# Editing a nanobody against a Bursaphelenchus glutathione transferase

The starting design is a nanobody that sits against a helical surface of a glutathione transferase from Bursaphelenchus, using all three CDRs and part of its framework. Every structure and binding outcome here is a computed prediction, with no experimental measurement behind it.

Target sequence: MPSYELFYFNARGRGEVARMCFHFAGVPFKDSRIAHEEWRSVKGDTSKFPYGQMPSLLIDGKPLTESHAINRFVARVTNLDGGSDPVETAFLDQAYEVFRCFVDETYTFYITALGYAQGDKDQLYKEQFVPAVQKHFPKIIGLLKPNGFFGNKGPSYVDFYVAGYMESFLKQGFAEVNKFPPLVKHLTDVRNIPQLQEYLKNRPDTIS

Starting nanobody: EVQLVESGGGLVQAGGSLRLSCVASGISRSIKDMAWYRQPPGNERDWVATIFSSFIFYADSVKGRFTVSRDNAKNTLYLQMNSLEPEDTATYYCWDIDRDIWGQGTLVTVSS

Here is the predicted structure of the unmutated complex.
């Protein structure tokens, strides 16, 4: 079996889907959380960070980059991507991309709210985040299966993607998301997954 | 059969206070992730506050005036409402998020 080491910040962000997939499936990996003050000094190590960016997943020491590529790879090797059914895999990929469109559309607000970029946070909230929530969340909700997850048989990597961001939105007080109870319930259902309980108990408590 | 029953609503003058209770019955495990929503007359149900894991979140319109608490021994969620204004007039509902069960609501009327 390959060895896995994931490098990312001490945050859910773009690293959490892979972490939750590994923990759900009981696949061993090293969760290497880099402090922000350390990142500048280590980002030049191209054996780990070929483009000076995180997340980076070392697979037997070889770095795979791009969070969305990492998430899809980890979902495949943990059987959280629809398995051998290419139609289910395609519809999970669609659900992932619907939410990704929302995340990308709102990213300027999100990094401004976290203090990583300059900007008018309140204006971006009203003019970017709120309209995007109203536009996208009904579509995302419509993709939930009767079992309360995005996967036909239960949890998938899409569930970890949506829940991870929803948790961060709630912790940061982005109140508009509370106008959509089905996604608040979905977050609760993901956090109640038995296979994740030990990880969630021991996971660092972060705002993002 | 799990049920949520809100109480403590009523008529109050602007600037006054009320404490709402939401009692869960018929449950085998304590309440956990819970929320308060309200529905003003003739309007959509609107979010008030959520207690989620160890975190409590408030809508901006109530922040600093309302306080949520939970008593797991009594399976009761509370909403302490201070400095009430006419705009707070609504039917208040509790939501057990884990069980996806809503209470019947309790009416709060704030007069000028």
């Amino acid at each position: 079996m390959p060895s896995y080491e994931l490098f990312y910040f001490n945050a859910r962000g773009r690293g959490e889907v892979a972490r939750m997939c590994f923990h759900f499936a009981g696949v061993p990996f090293k969760d290497s959380r880099i402090a922000h003050e350390e990142w500048r000094s280590v980002k030049g190590d191209t054996s780990k960070f070929p483009y000076g960016q995180m997340p980076s997943l070392l697979i037997d020491g070889k770095p795979l980059t791009e969070s969305h590529a990492i998430n899809r790879f980890v979902a495949r090797v943990t059987n959280l991507d629809g398995g051998s059914d290419p139609v289910e895999t395609a519809f999970l990929d669609q659900a992932y991309e619907v939410f990704r469109c929302f995340v990308d559309e709102t990213y300027t607000f999100y990094i401004t709210a976290l203090g990583y970029a300059q900007g008018d946070k309140d204006q971006l909230y009203k003019e970017q985040f709120v309209p995007a929530v109203q536009k996208h969340f009904p579509k995302i909700i419509g993709l939930l299966k009767p079992n309360g997850f995005f996967g036909n048989k239960g949890p998938s990597y899409v569930d970890f993607y949506v829940a991870g961001y929803m948790e961060s939105f709630l912790k940061q007080g982005f109140a508009e998301v509370n106008k959509f109870p089905p996604l608040v319930k979905h977050l609760t259902d993901v956090r109640n997954i038995p296979q994740l309980q030990e990880y969630l108990k021991n996971r660092p408590d972060t705002i993002s | 059969e799990v049920q949520l029953v809100e109480s403590g609503g009523g008529l109050v003058q602007a600037g006054g206070s009320l404490r709402l209770s939401c009692v869960a019955s018929g449950i085998s495990r304590s309440i956990k992730d819970m929320a308060w929503y309200r529905q003003p007359p003739g309007n959509e149900r609107d979010w008030v506050a959520t207690i989620f894991s160890s975190f409590i979140f408030y809508a901006d319109s109530v922040k600093g005036r309302f306080t949520v608490s939970r008593d797991n021994a009594k399976n009761t969620l509370y909403l302490q409402m201070n400095s009430l204004e006419p705009e707070d007039t609504a039917t208040y509902y509790c939501w057990d998020i884990d069980r996806d069960i809503w209470g019947q609501g309790t009416l709060v009327t704030v007069s000028s």

Numbering is sequential along each chain and follows no antibody scheme. The nanobody's CDR3 lies along the target's Pro181, Val184, Lys185, Thr188 and Asn192, and CDR1 also reaches Asn192. CDR2 sets Phe52 against the target's Leu187, Thr188 and Arg191, while Phe55 and Phe57 cover the target surface around Leu170 and Lys171. From the framework, Tyr37, Trp47 and Trp102 meet a target patch formed by Ala175, Asn178 and Pro181.

Each step edits the best design so far, the incumbent, and is judged against it.

## 1. F52E

F52E, in CDR2, is predicted to weaken binding greatly, so the starting design stays. Phe52 rests against the target's Leu187, Thr188 and Arg191. Glutamate keeps the Leu187 contact and forms a salt bridge with Arg191, which also gains a hydrogen bond from the nanobody's Ser53. These polar gains apparently cannot pay for replacing a hydrophobic ring with a charge beside a leucine.

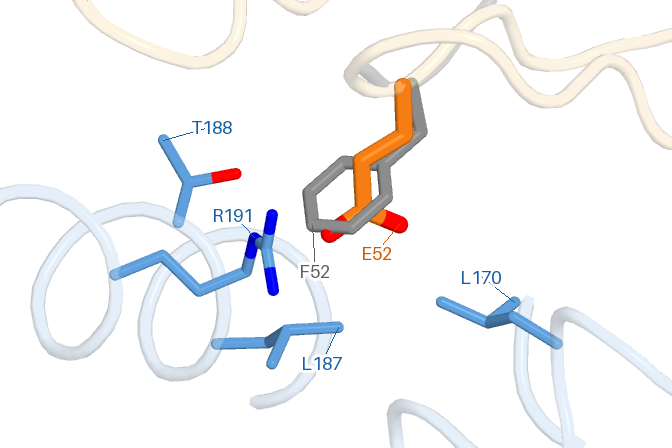
F52E beside the target's Leu170, Leu187, Thr188 and Arg191, with the old side chain gray, the new one orange and target residues blue. These views use one predicted model apiece and draw its polar contacts as dashes; some don't hold up in repeat predictions, and the text doesn't count them.

## 2. D100E

Lengthening a CDR3 acid with D100E is predicted to weaken binding sharply, and the edit is dropped. Asp100 lies against the target's Lys185. Glutamate keeps the charge but cannot be placed reliably, so the contacts do not explain why an extra methylene costs so much.

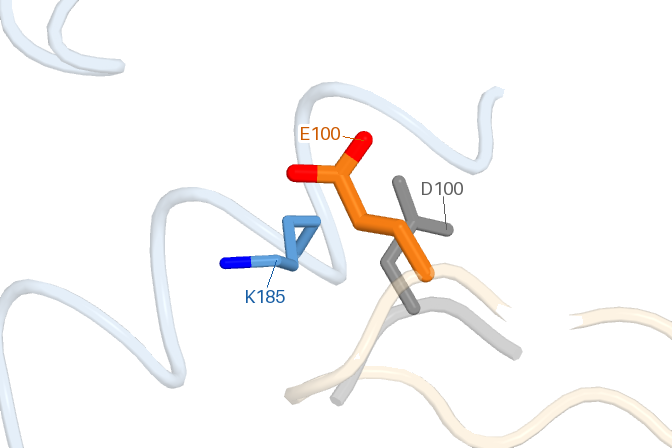
D100E with the target's Lys185.

## 3. K32Q

In CDR1, K32Q is predicted to weaken binding by a wide margin. Lys32 donates a hydrogen bond to the target's Asn192. Glutamine could do that in principle, but it is shorter and uncharged, and the modelled pose is too uncertain to say which difference matters. Lysine stays.

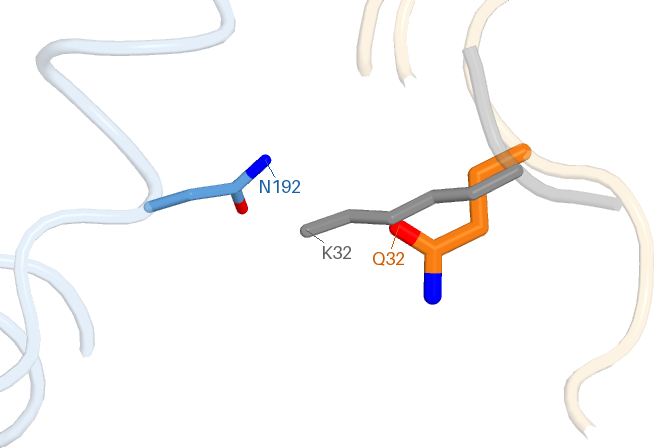
K32Q with the target's Asn192.

## 4. D100F

D100F puts an aromatic ring in CDR3 and is predicted to weaken binding severely, leaving the incumbent unchanged. The acid beside the target's Lys185 is gone, and no dependable pose emerges for phenylalanine. Since glutamate also fares badly, charge alone is an unlikely explanation, and aspartate's small size may matter.

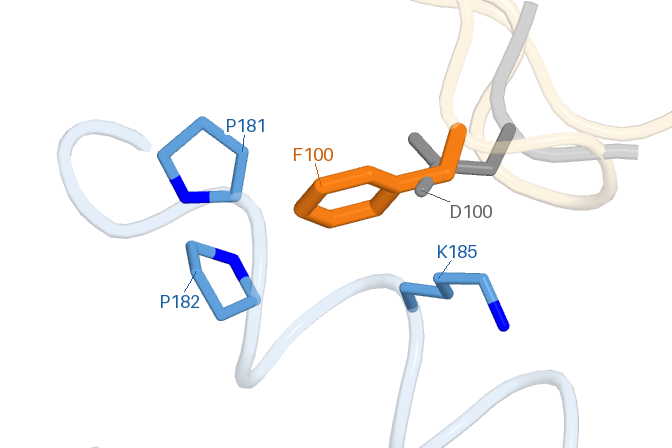
D100F with the target's Pro181, Pro182 and Lys185.

## 5. F55Y

Adding a hydroxyl in CDR2 with F55Y is predicted to strengthen binding, and this design becomes the incumbent. Phe55 leans on the target's Lys171 and Asp205. Tyrosine still lies against Lys171 and now hydrogen-bonds to it and to Asp205. A ring with a polar tip plausibly suits these charged neighbours better.

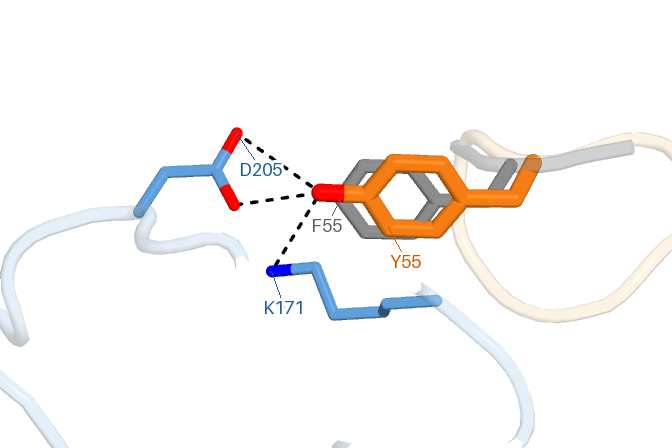
F55Y with the target's Lys171 and Asp205.

## 6. S53D + D100G

Together, S53D + D100G are predicted to weaken binding, and neither is kept. In CDR2, Ser53 only grazes the target's Arg191, whereas aspartate forms a salt bridge with it. In CDR3, glycine gives up most of Asp100's contact with the target's Lys185. The nanobody's Tyr55 also loses its hydrogen bond to the target's Lys171. The cost cannot be assigned to either edit alone.

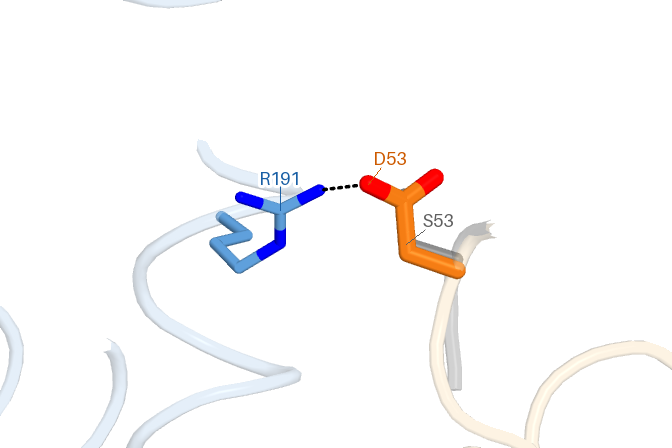
S53D with the target's Arg191.

## 7. D33L + F52M

The pair D33L + F52M is predicted to weaken binding greatly and is discarded. In the incumbent, Asp33 of CDR1 just brushes the target's Thr188, and Phe52 of CDR2 sits against the target's Leu170, Leu187 and Arg191. Neither replacement is positioned with confidence, so the cause remains open.

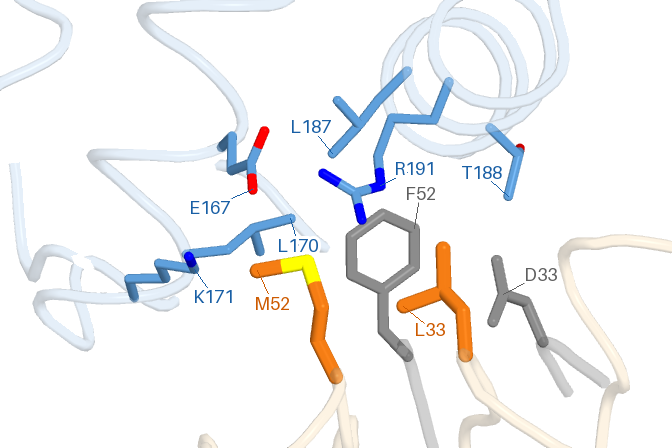
D33L + F52M with the target's Glu167, Leu170, Lys171, Leu187, Thr188 and Arg191.

## 8. F52L + F57N

Replacing two CDR2 rings through F52L + F57N is predicted to strengthen binding, and both edits join F55Y in the incumbent. Leu52 makes only light contact with the target patch that phenylalanine covered. Phe57 lay against the target's Leu170 and Lys171, whereas Asn57 hydrogen-bonds to the Leu170 backbone and to the target's Asn178.

The gain comes even though the nanobody's Tyr55 loses its hydrogen bonds and its Asp98 loses contact with the target's Thr188. The new bonds from Asn57 may outweigh those losses, but neither edit is tested alone.

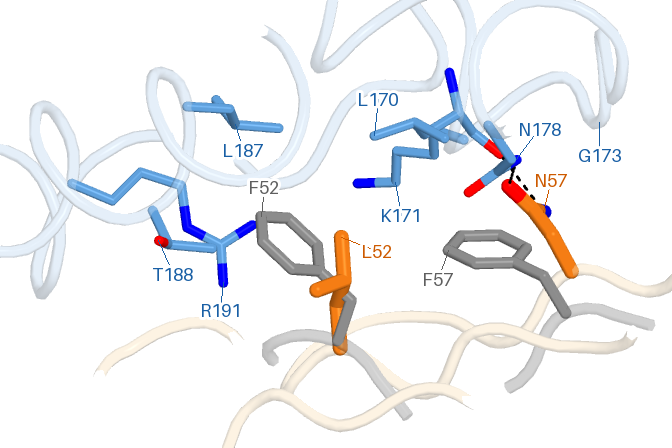
F52L + F57N with the target's Leu170, Lys171, Gly173, Asn178, Leu187, Thr188 and Arg191.

## 9. Y55F + Y58M

With Y55F + Y58M, both in CDR2, predicted binding is essentially unchanged, so the incumbent stands. Phe55 keeps tyrosine's contacts with the target's Leu170 and Lys171 but not Glu167. Tyr58 scarcely reaches the target's Ala175, and methionine finds no lasting contact. The Tyr55 hydroxyl may be dispensable here because its earlier hydrogen bonds are already gone.

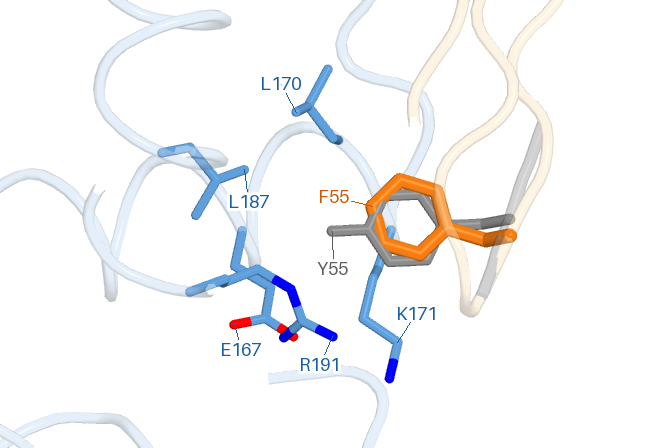
Y55F with the target's Glu167, Leu170, Lys171, Leu187 and Arg191.

## 10. N57R

N57R, in CDR2, is predicted to leave binding about the same and is not adopted. Arginine trades asparagine's hydrogen bonds for contact with the target's Lys171. Elsewhere, the nanobody's Thr50 loses a hydrogen bond to the target's Asn178, while framework Trp102 settles against the target's Pro181. The gains and losses seem to cancel.

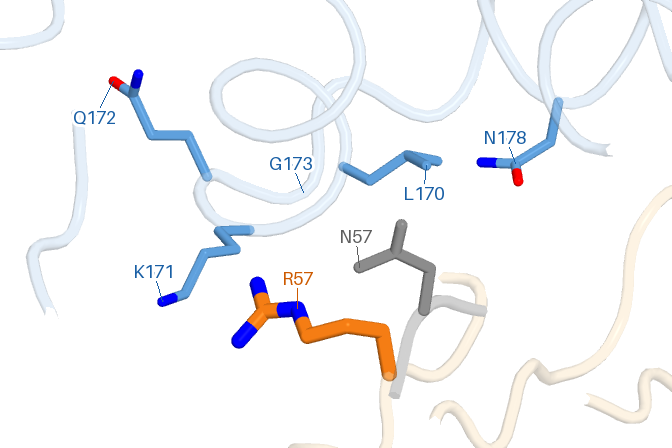
N57R with the target's Leu170, Lys171, Gln172, Gly173 and Asn178.

## 11. W95V

In CDR3, W95V is predicted to weaken binding drastically, so tryptophan remains. Its broad indole covers the target's Pro181, Val184 and Lys185, while valine makes no persistent contact. Valine is hydrophobic too, but probably too short to reach this helix.

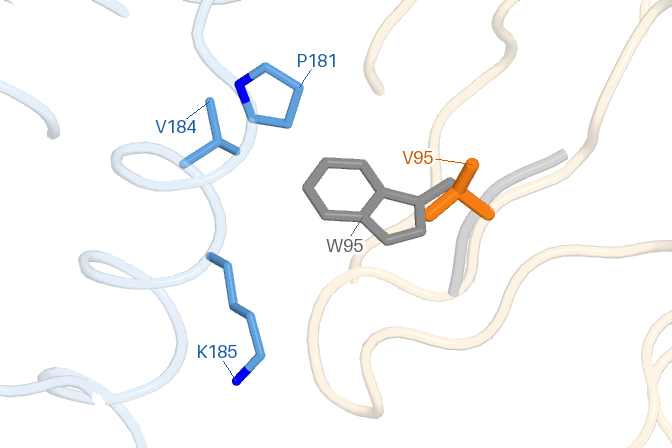
W95V with the target's Pro181, Val184 and Lys185.

## 12. S53G

Removing a CDR2 side chain with S53G is predicted to strengthen binding, and the edit is carried forward. Ser53 by now hydrogen-bonds to the target's Arg191, which glycine hardly touches. However, the neighbouring Leu52 gains firmer contact with the target's Leu170 and Arg191. Glycine may give the loop the room or flexibility to seat that leucine.

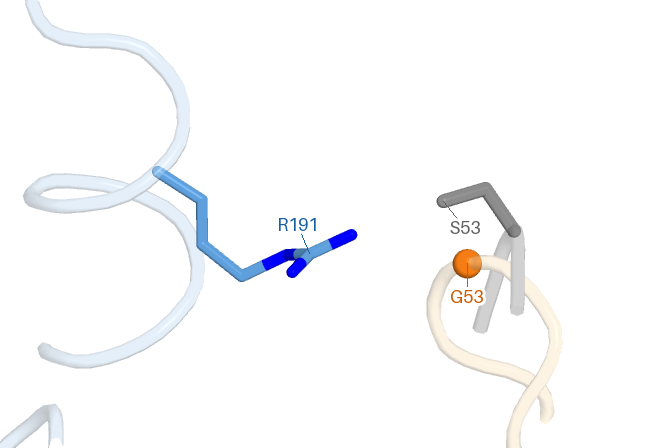
S53G with the target's Arg191.

## 13. D33N

D33N neutralizes a CDR1 acid and makes no appreciable difference to predicted binding, so Asp33 is retained. Either side chain rests against the target's Thr188, suggesting that this contact needs no charge. The nanobody's Lys32 loses its hydrogen bond to the target's Asn192, so that bond alone probably does not explain step 3.

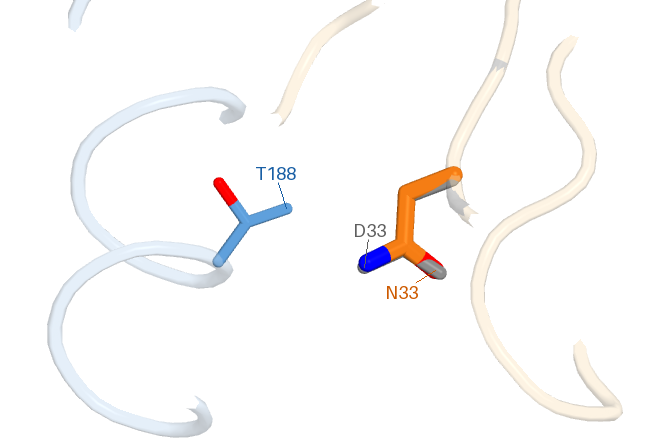
D33N with the target's Thr188.

## 14. W95F

W95F, an aromatic swap in CDR3, is predicted to weaken binding heavily and is set aside. Phenylalanine does not sustain tryptophan's contacts with the target's Pro181, Val184 and Lys185, and the nanobody's Leu52 loosens from the target's Leu170 and Arg191. Taken with valine, this suggests that the site needs the indole's size and shape.

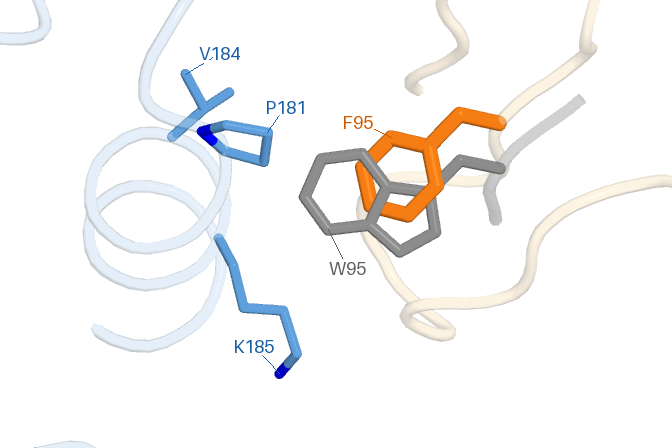
W95F with the target's Pro181, Val184 and Lys185.

## 15. N57G

The CDR2 edit N57G is predicted to weaken binding, and the incumbent holds. Asn57 touches the target's Leu170 and hydrogen-bonds to its backbone and to Asn178, whereas glycine has no stable contact. The nanobody also loses Leu52's contact with Leu170 and Tyr55's hydrogen bond to the target's Glu167. Given that arginine is tolerated, position 57 seems to need a side chain that engages the target, though not in one particular way.

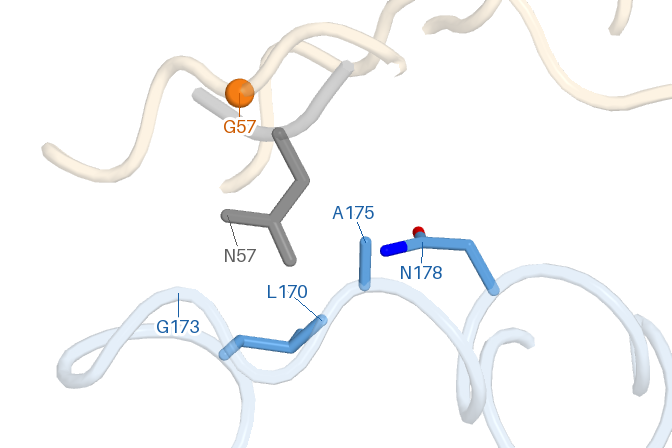
N57G with the target's Leu170, Gly173, Ala175 and Asn178.

## What this target wants from a binder

The best design carries F52L + S53G + F55Y + F57N. It is predicted to bind far more strongly than the starting nanobody, and its interface is modelled with confidence.

Final nanobody: EVQLVESGGGLVQAGGSLRLSCVASGISRSIKDMAWYRQPPGNERDWVATILGSYINYADSVKGRFTVSRDNAKNTLYLQMNSLEPEDTATYYCWDIDRDIWGQGTLVTVSS

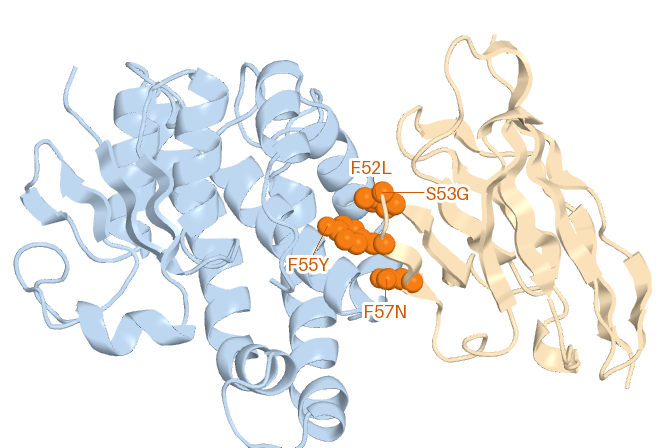
The final complex, with the target pale blue, the nanobody pale orange and side chains that differ from the start as orange spheres.

Along the target helix from Pro181 to Asn192, the predictions favor keeping the nanobody's large Trp95, its short acidic Asp100 and its Lys32, although the reasons for the last two are unclear. Position 33 accepts aspartate or asparagine. The nanobody's Tyr37, Trp47, Thr50, Ile97 and Asp98 also form the interface, but no edit tests them.

In CDR2, the predictions favor a hydrophobic leucine at 52 with glycine beside it, facing the target's Leu170, Leu187 and Arg191. Position 55 suits an aromatic ring against the target's Lys171, preferably tyrosine where its hydroxyl finds a partner. Position 57 suits a side chain that reaches the target, either asparagine for its hydrogen bonds or arginine, which does about as well.

The edits to avoid are shrinking Trp95, enlarging Asp100, putting glutamine at 32 or glutamate at 52, and stripping the side chain from 57. A salt bridge to the target's Arg191 is no guarantee of improvement, since both designs that gain one are predicted to bind more weakly.